Client: A lysine stands out on this four helix bundle protein from Hallella, cradled by the backbone of my nanobody's CDR3 loop.

The target: MTEYNAILEKSKRFAVRIVKLYRYLDKTKVPRALSDQILRSGTSIGANAAEAHLAPSSTDFYCKLGISLKEAKETEYWLYVLHGADFIDGRSYESINDDCVEILKILTAILKNRPNRTGKG

The starting nanobody: QVQLQESGGGLVQAGGSLTLSCAVSGLISSLYATGWFRQAPGKEREFVAAISDFSGKGYYTDSVKGRFTISRDNAKNTVFLQMNSLKPEDTAVYYCAAQGLGGGFFFGEAEGADYWGQGTQVTVSS

The two are predicted to dock like this:
């Protein structure tokens, strides 16, 4: 419950930070195909988490957060690529990757603590 | 619509300590990071330290690591910079700064900050 409220807030803030990163990558002539990938994945984390708020069932709620986790893992991958290709420096990478990792930790904790259905299905 | 007010600057002997405070008010929930830059005479403003509103982690420029500690009191909306083992090279005007919605993606550059305090002088005498 409290962790879900935290992920809603953090994922919105992270999405805005990703848009700012996208503008930086555009200004420094990083290939658009690469920038578009991280823009999509980084902003999708919060979009899916917000949709979970309106889920009609517990199963749908956790399914939407599972999609958010997948998008967060993809975003971590793209950040690694941007840094490894020298498109962002180490301090920049550490700062934004730490935010992404915080989101990964919160989502993982929520999904690990999912109540099992009766019969352990 | 964020206001930043620094305090705690002054004159101190080399090796001494000083604590800077930054009171943060306004739309605080819109902030991503709050921290400190400094500007010595004839030099460009440089990053000193920041605390992430996201994780609560502190980040420091290399020349102050191990000597300076940034912290936050969320109840008072105040960010502190504890400066220990001060050197004459630390003499500068220290500015509280905050990254909001308009700033860049990385606070460690001055362009990353949206909001600035008026500055407080720190003078370290040998």
């Amino acid at each position: 419950m409290t962790e879900y409220n935290a992920i809603l807030e953090k994922s919105k803030r992270f999405a805005v930070r990703i848009v700012k990163l996208y503008r930086y990558l555009d200004k420094t002539k990083v290939p658009r195909a690469l920038s578009d990938q991280i823009l999509r994945s980084g902003t999708s984390i919060g979009a899916n988490a917000a949709e979970a708020h309106l889920a009609p069932s517990s199963t749908d709620f956790y399914c939407k957060l599972g999609i958010s986790l997948k998008e967060a893992k993809e975003t971590e991958y793209w950040l690694y690529v941007l840094h490894g290709a020298d498109f962002i420096d180490g301090r920049s990478y550490e700062s934004i990757n730490d935010d992404c990792v915080e989101i990964l930790k919160i989502l993982t904790a929520i999904l690990k603590n999912r109540p099992n259905r009766t019969g352990k299905g | 619509q964020v206001q930043l007010q620094e305090s705690g600057g002054g004159l101190v002997q080399a090796g001494g300590s000083l604590t800077l405070s930054c009171a943060v008010s306004g739309l605080i929930s819109s902030l991503y990071a709050t921290g400190w830059f400094r500007q010595a005479p004839g030099k460009e403003r440089e990053f000193v330290a920041a605390i992430s509103d996201f994780s609560g982690k502190g980040y420091y420029t290399d020349s102050v690591k191990g000597r300076f500690t940034i912290s936050r009191d969320n109840a008072k909306n105040t960010v502190f910079l504890q400066m220990n083992s001060l050197k004459p090279e630390d003499t500068a005007v220290y500015y509280c700064a905050a990254q909001g919605l308009g700033g860049g993606f990385f606070f460690g550059e001055a362009e990353g900050a949206d909001y600035w305090g008026q500055g407080t002088q720190v003078t370290v005498s040998s």

Consultant: That is target K20, numbering each chain sequentially rather than by an antibody scheme. It shares a basic stretch with R13 and R17, near hydrophobic F14, L21 and Y24 and acidic D98 and D99. Every structure and binding verdict here is computed, not measured.

Client: In the nanobody, S29 makes a backbone hydrogen bond with target R13, and K57 a salt bridge with target D98. How does S29A+K57I affect the thermodynamic favourability of binding?

Consultant: It is predicted to be about the same, so the start remains our baseline. A29 only grazes R13, while I57 rests against D98. Neither polar contact seems essential.

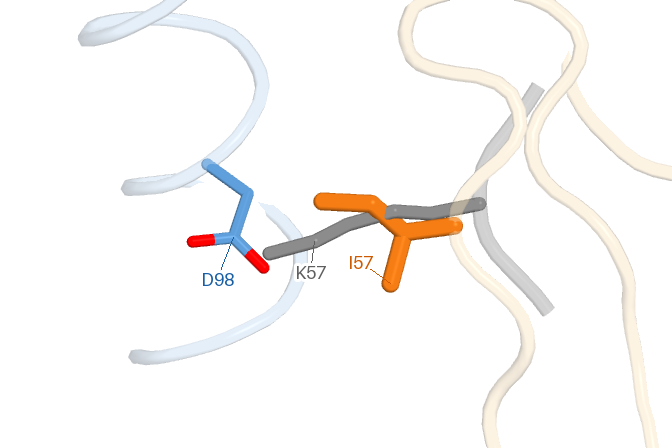
K57I beside target D98, with the old side chain gray, the new one orange and target residues blue. Only one of the repeated predictions is pictured each time, with dashes for its possible hydrogen bonds; the discussion ignores those that don't recur across predictions.

Client: Binder F54 contacts target K10, F14, D99, E102 and I103, while binder Y59 and G103 hydrogen-bond to target D98 and K20, respectively. Is F54Y+Y59R+G103A tighter or looser than the baseline?

Consultant: Looser, by prediction. The variant has no reliable placement on the target, so contacts cannot identify the mutation responsible.

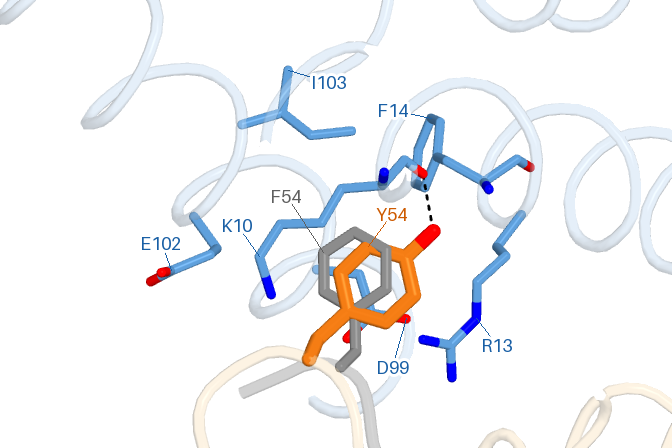
F54Y among target K10, F14, D99 and I103.

Client: What's F105Y+G108W likely to do to binding? In CDR3, F105 lies against target K20, L21, Y24 and S92, and G108 skims target R91.

Consultant: Likely diminish it, with the modelled arrangement left uncertain. A hydroxyl may suit that largely hydrophobic patch poorly, or tryptophan may crowd the loop.

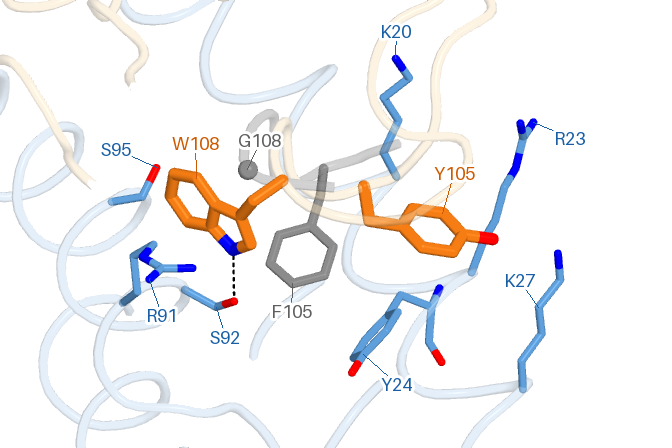
F105Y+G108W near target K20, Y24, R91 and S92.

Client: F54I+G100S replaces the CDR2 ring beside target F14 and a CDR3 glycine whose backbone bonds to target K20. How is the favourability of binding affected?

Consultant: It goes up in the prediction, making this the baseline. I54 sits against target R13, F14 and D99 and keeps a backbone bond to K10, while S100 retains the K20 bond. Binder S52 and S55 gain hydrogen bonds to target D99. The smaller side chain may let CDR2 settle closer, though either mutation could contribute.

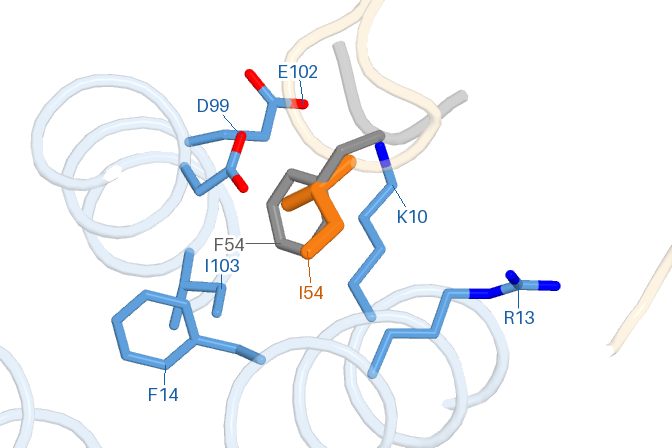
F54I among target K10, R13, F14 and D99.

Client: Binder S55 now touches target D98 as well as D99, and binder G104 brushes target K20. Is S55K+G104W a tighter or a looser binder?

Consultant: Predicted to be much looser, with no trustworthy docking geometry. Both mutations enlarge small residues, so crowding is plausible.

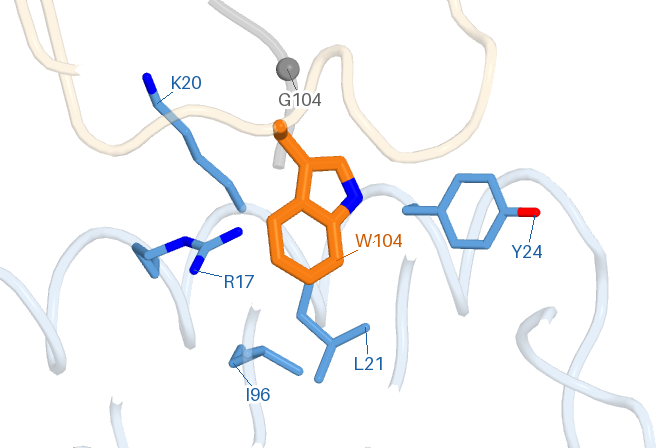
G104W near target R17, K20, L21 and Y24.

Client: What's S52R+S55P likely to do? It changes the CDR2 serines that hydrogen-bond to target D99.

Consultant: Likely diminish binding sharply, and the computed complex is unreliable. Arginine may be too long here despite its complementary charge, and proline removes a backbone NH while restricting the turn.

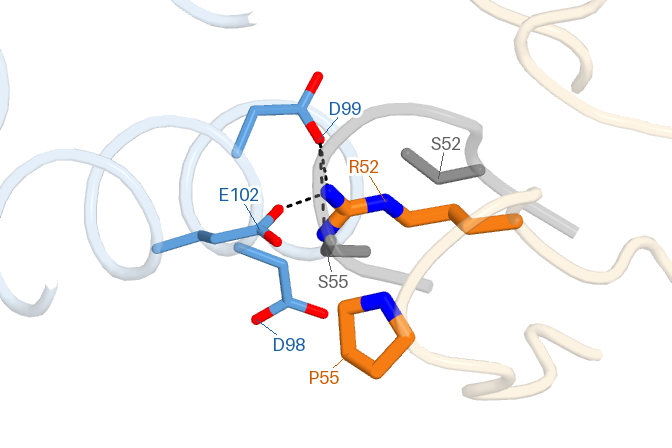
S52R+S55P facing target D98, D99 and E102.

Client: Binder K57 pairs with target D98, and binder G102 hardly reaches target K20. How does K57R+G102A affect the favourability of binding?

Consultant: It is predicted to go down. R57 loses the salt bridge and lies near target K105, while A102 stays marginal to K20. Repulsion between the positive charges may contribute.

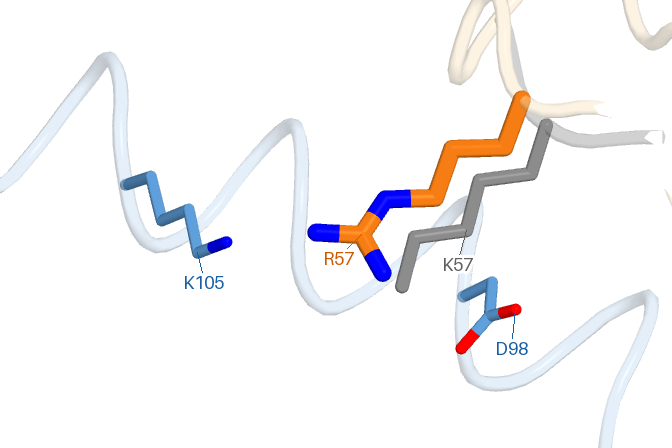
K57R with target D98 and K105.

Client: Is L31I+S55T+G102K tighter or looser? Binder L31 and S55 make backbone bonds to target R13 and D99, respectively, and G102 grazes target K20.

Consultant: Looser is the expectation. No dependable pose emerges, leaving the cause unexplained by contacts.

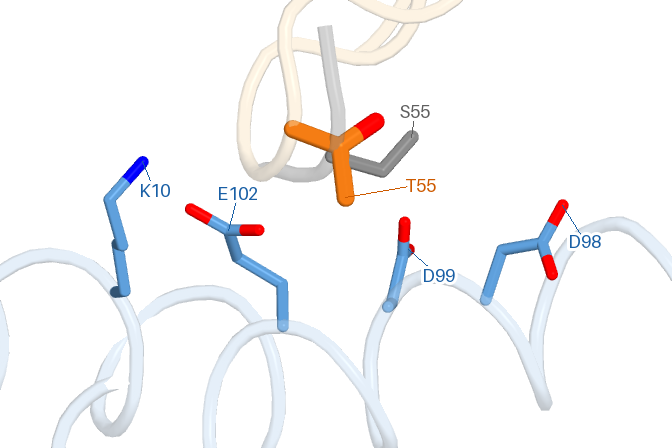
S55T near target K10, D98, D99 and E102.

Client: What's D53E+S55K+F105Y likely to do? Binder D53 skims target K10 and R13, S55 bonds to target D99, and F105 occupies the patch around target L21.

Consultant: Likely diminish binding greatly, with no convincing modelled placement. S55K and F105Y each appear in another variant predicted to be weaker, which casts suspicion on both without isolating either.

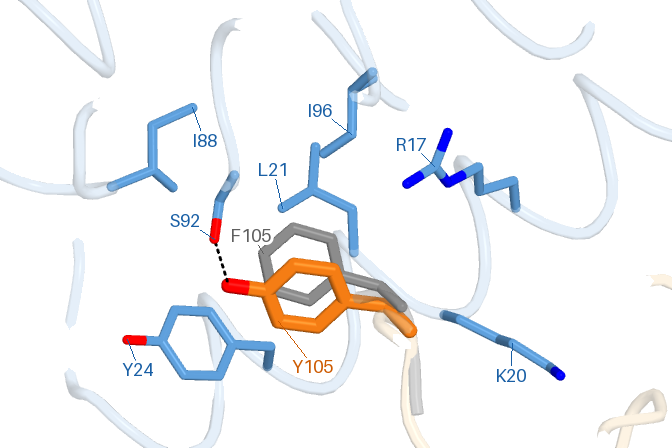
F105Y among target K20, L21, Y24 and I96.

Client: K57S+G103D alters the binder's salt bridge partner for target D98 and a glycine whose backbone bonds to target K20. What happens to the favourability of binding?

Consultant: The computed favourability goes down. S57 scarcely meets D98, D103 merely brushes target R23, and binder L101 leaves target V16. Since an earlier variant tolerates losing the salt bridge, a disturbed CDR3 backbone may be the greater cost.

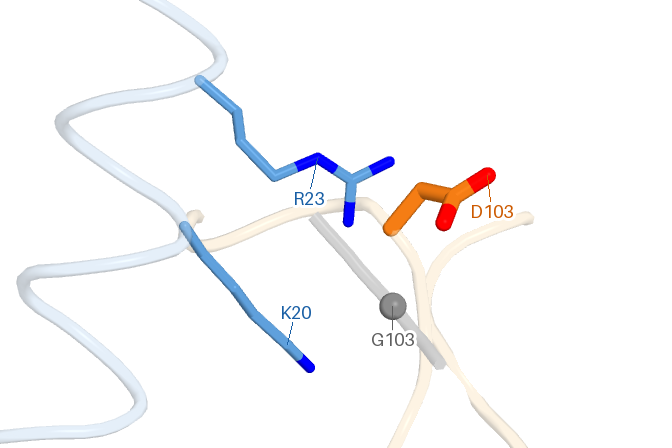
G103D beside target K20 and R23.

Client: Is S52V+F105I tighter or looser than the baseline? Binder S52 hydrogen-bonds to target D99, and the F105 ring lies against target L21 and Y24.

Consultant: Far looser, as predicted, and its position on the target is uncertain. Valine lacks serine's hydroxyl and isoleucine lacks phenylalanine's broad face, so either loss could matter.

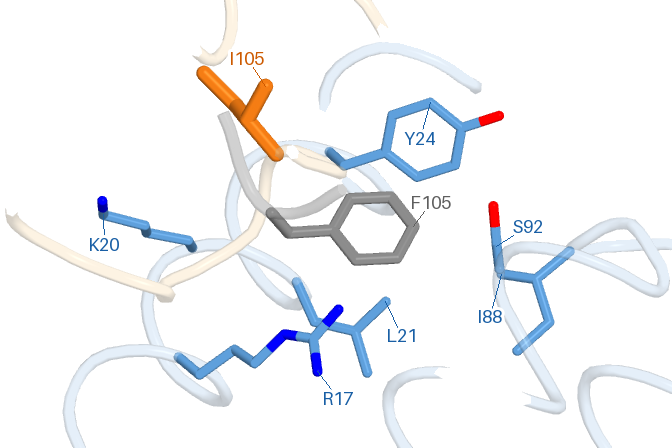
F105I, with the variant laid onto the baseline's pose, near target K20, L21, Y24 and S92.

Client: What's D53W+S100G likely to do? Binder D53 only grazes target K10 and R13, while S100, backbone-bonded to target K20, returns to glycine.

Consultant: Likely enhance binding greatly, and that prediction makes it the baseline. W53 lies against R13, while G100 makes only slight contact with K20. Binder I28 gains a backbone bond to R13, I54 reaches target I103, and binder D114 forms a salt bridge with K20. An indole against arginine suggests a cation–π interaction, although the reversion may also help.

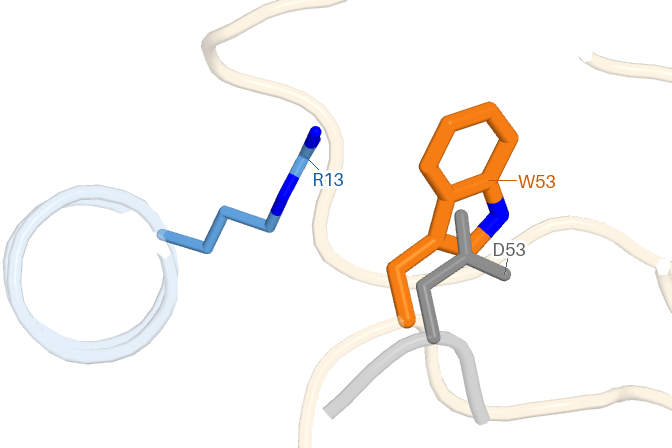
D53W beside target R13.

Client: Binder I28 now bonds to target R13, L101 skims target K20, and F106 rests on target R17. How does I28T+L101P+F106L affect the favourability of binding?

Consultant: It is predicted to go up, and this becomes the baseline. T28 keeps the backbone bond, P101 meets target V16 and makes a backbone bond to R23, and L106 contacts target Y24. Binder Y32 gains a hydrogen bond to K20, while binder F105 and F107 reach target I96 and R91, respectively. Proline may steady a better-fitting CDR3 shape, but the mutations' effects cannot be separated.

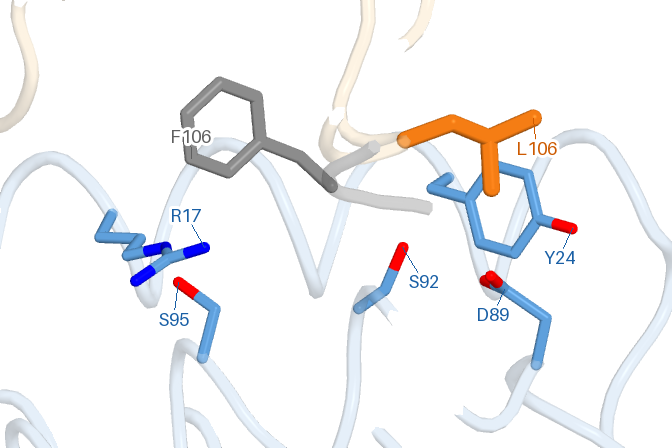
F106L near target R17, Y24, D89 and S92.

Client: Is Y59W+F105Y tighter or looser? Binder Y59 lies along target E94 and S95 and hydrogen-bonds to D98. Binder F105 nestles among target K20, L21, Y24, I88, S92 and I96.

Consultant: Looser, as modelled. W59 touches the same residues but loses the hydrogen bond, and Y105 loses contact with I88. The cost may come from removing a useful hydroxyl, adding one in greasy surroundings, or both.

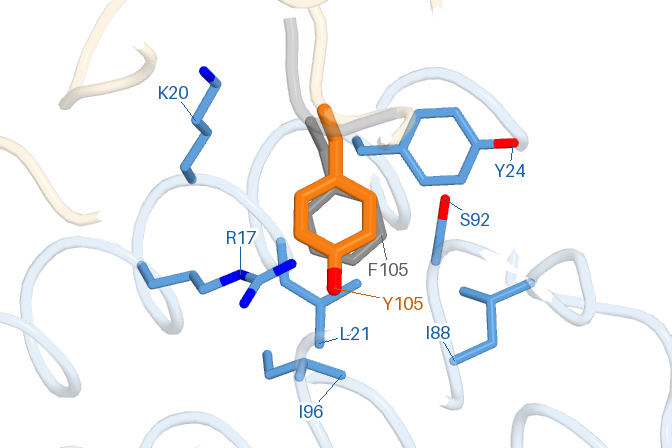
F105Y among target L21, Y24, I88 and I96.

Client: What's I54A+G112N likely to do? Binder I54 fits against target K10, R13, F14, D99 and I103, and binder G112 makes a backbone bond to target K20.

Consultant: Likely diminish binding severely, according to the prediction. A54 keeps only its backbone bond to K10, and N112 has no stable contact. Binder T28 and W53 also lose their hold on R13, and Y32 its bond to K20. Alanine may leave a cavity, while asparagine may distort CDR3.

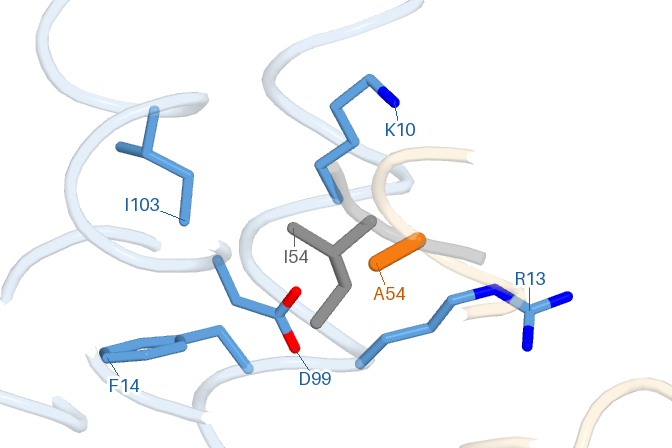
I54A among target K10, R13, F14, D99 and I103.

Client: Which design comes out best overall?

Consultant: The one carrying I28T+D53W+F54I+L101P+F106L. It is predicted to bind far better than the start, with a confidently modelled interface.

Its sequence: QVQLQESGGGLVQAGGSLTLSCAVSGLTSSLYATGWFRQAPGKEREFVAAISWISGKGYYTDSVKGRFTISRDNAKNTVFLQMNSLKPEDTAVYYCAAQGPGGGFLFGEAEGADYWGQGTQVTVSS

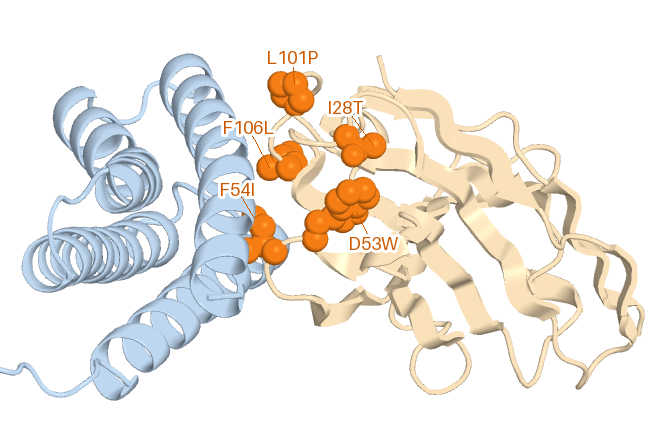
The final complex, with the target pale blue, the binder pale orange and side chains that differ from the start as orange spheres.

Client: So what does this target want from a binder?

Consultant: The predictions favour hydrophobic anchors in both CDR2 and CDR3: isoleucine at binder position 54 against target F14 and I103, and phenylalanine at 105 among target L21, Y24, I88 and I96. Target R13 takes tryptophan at binder position 53 alongside backbone bonds from CDR1. Target K20 is held by binder Y32 and a glycine-rich CDR3, where P101 and L106 add nonpolar contact. Facing target D98 and D99, the favoured binder residues are small serines at 52 and 55, lysine at 57 and tyrosine at 59.

Variants that enlarge those serines, replace F105, shrink position 54 to alanine or put bulk or charge on the CDR3 glycines all fare worse in the predictions. Because the mutations always come in combination, treat these as changes to avoid provisionally, since no single one is shown to be the cause.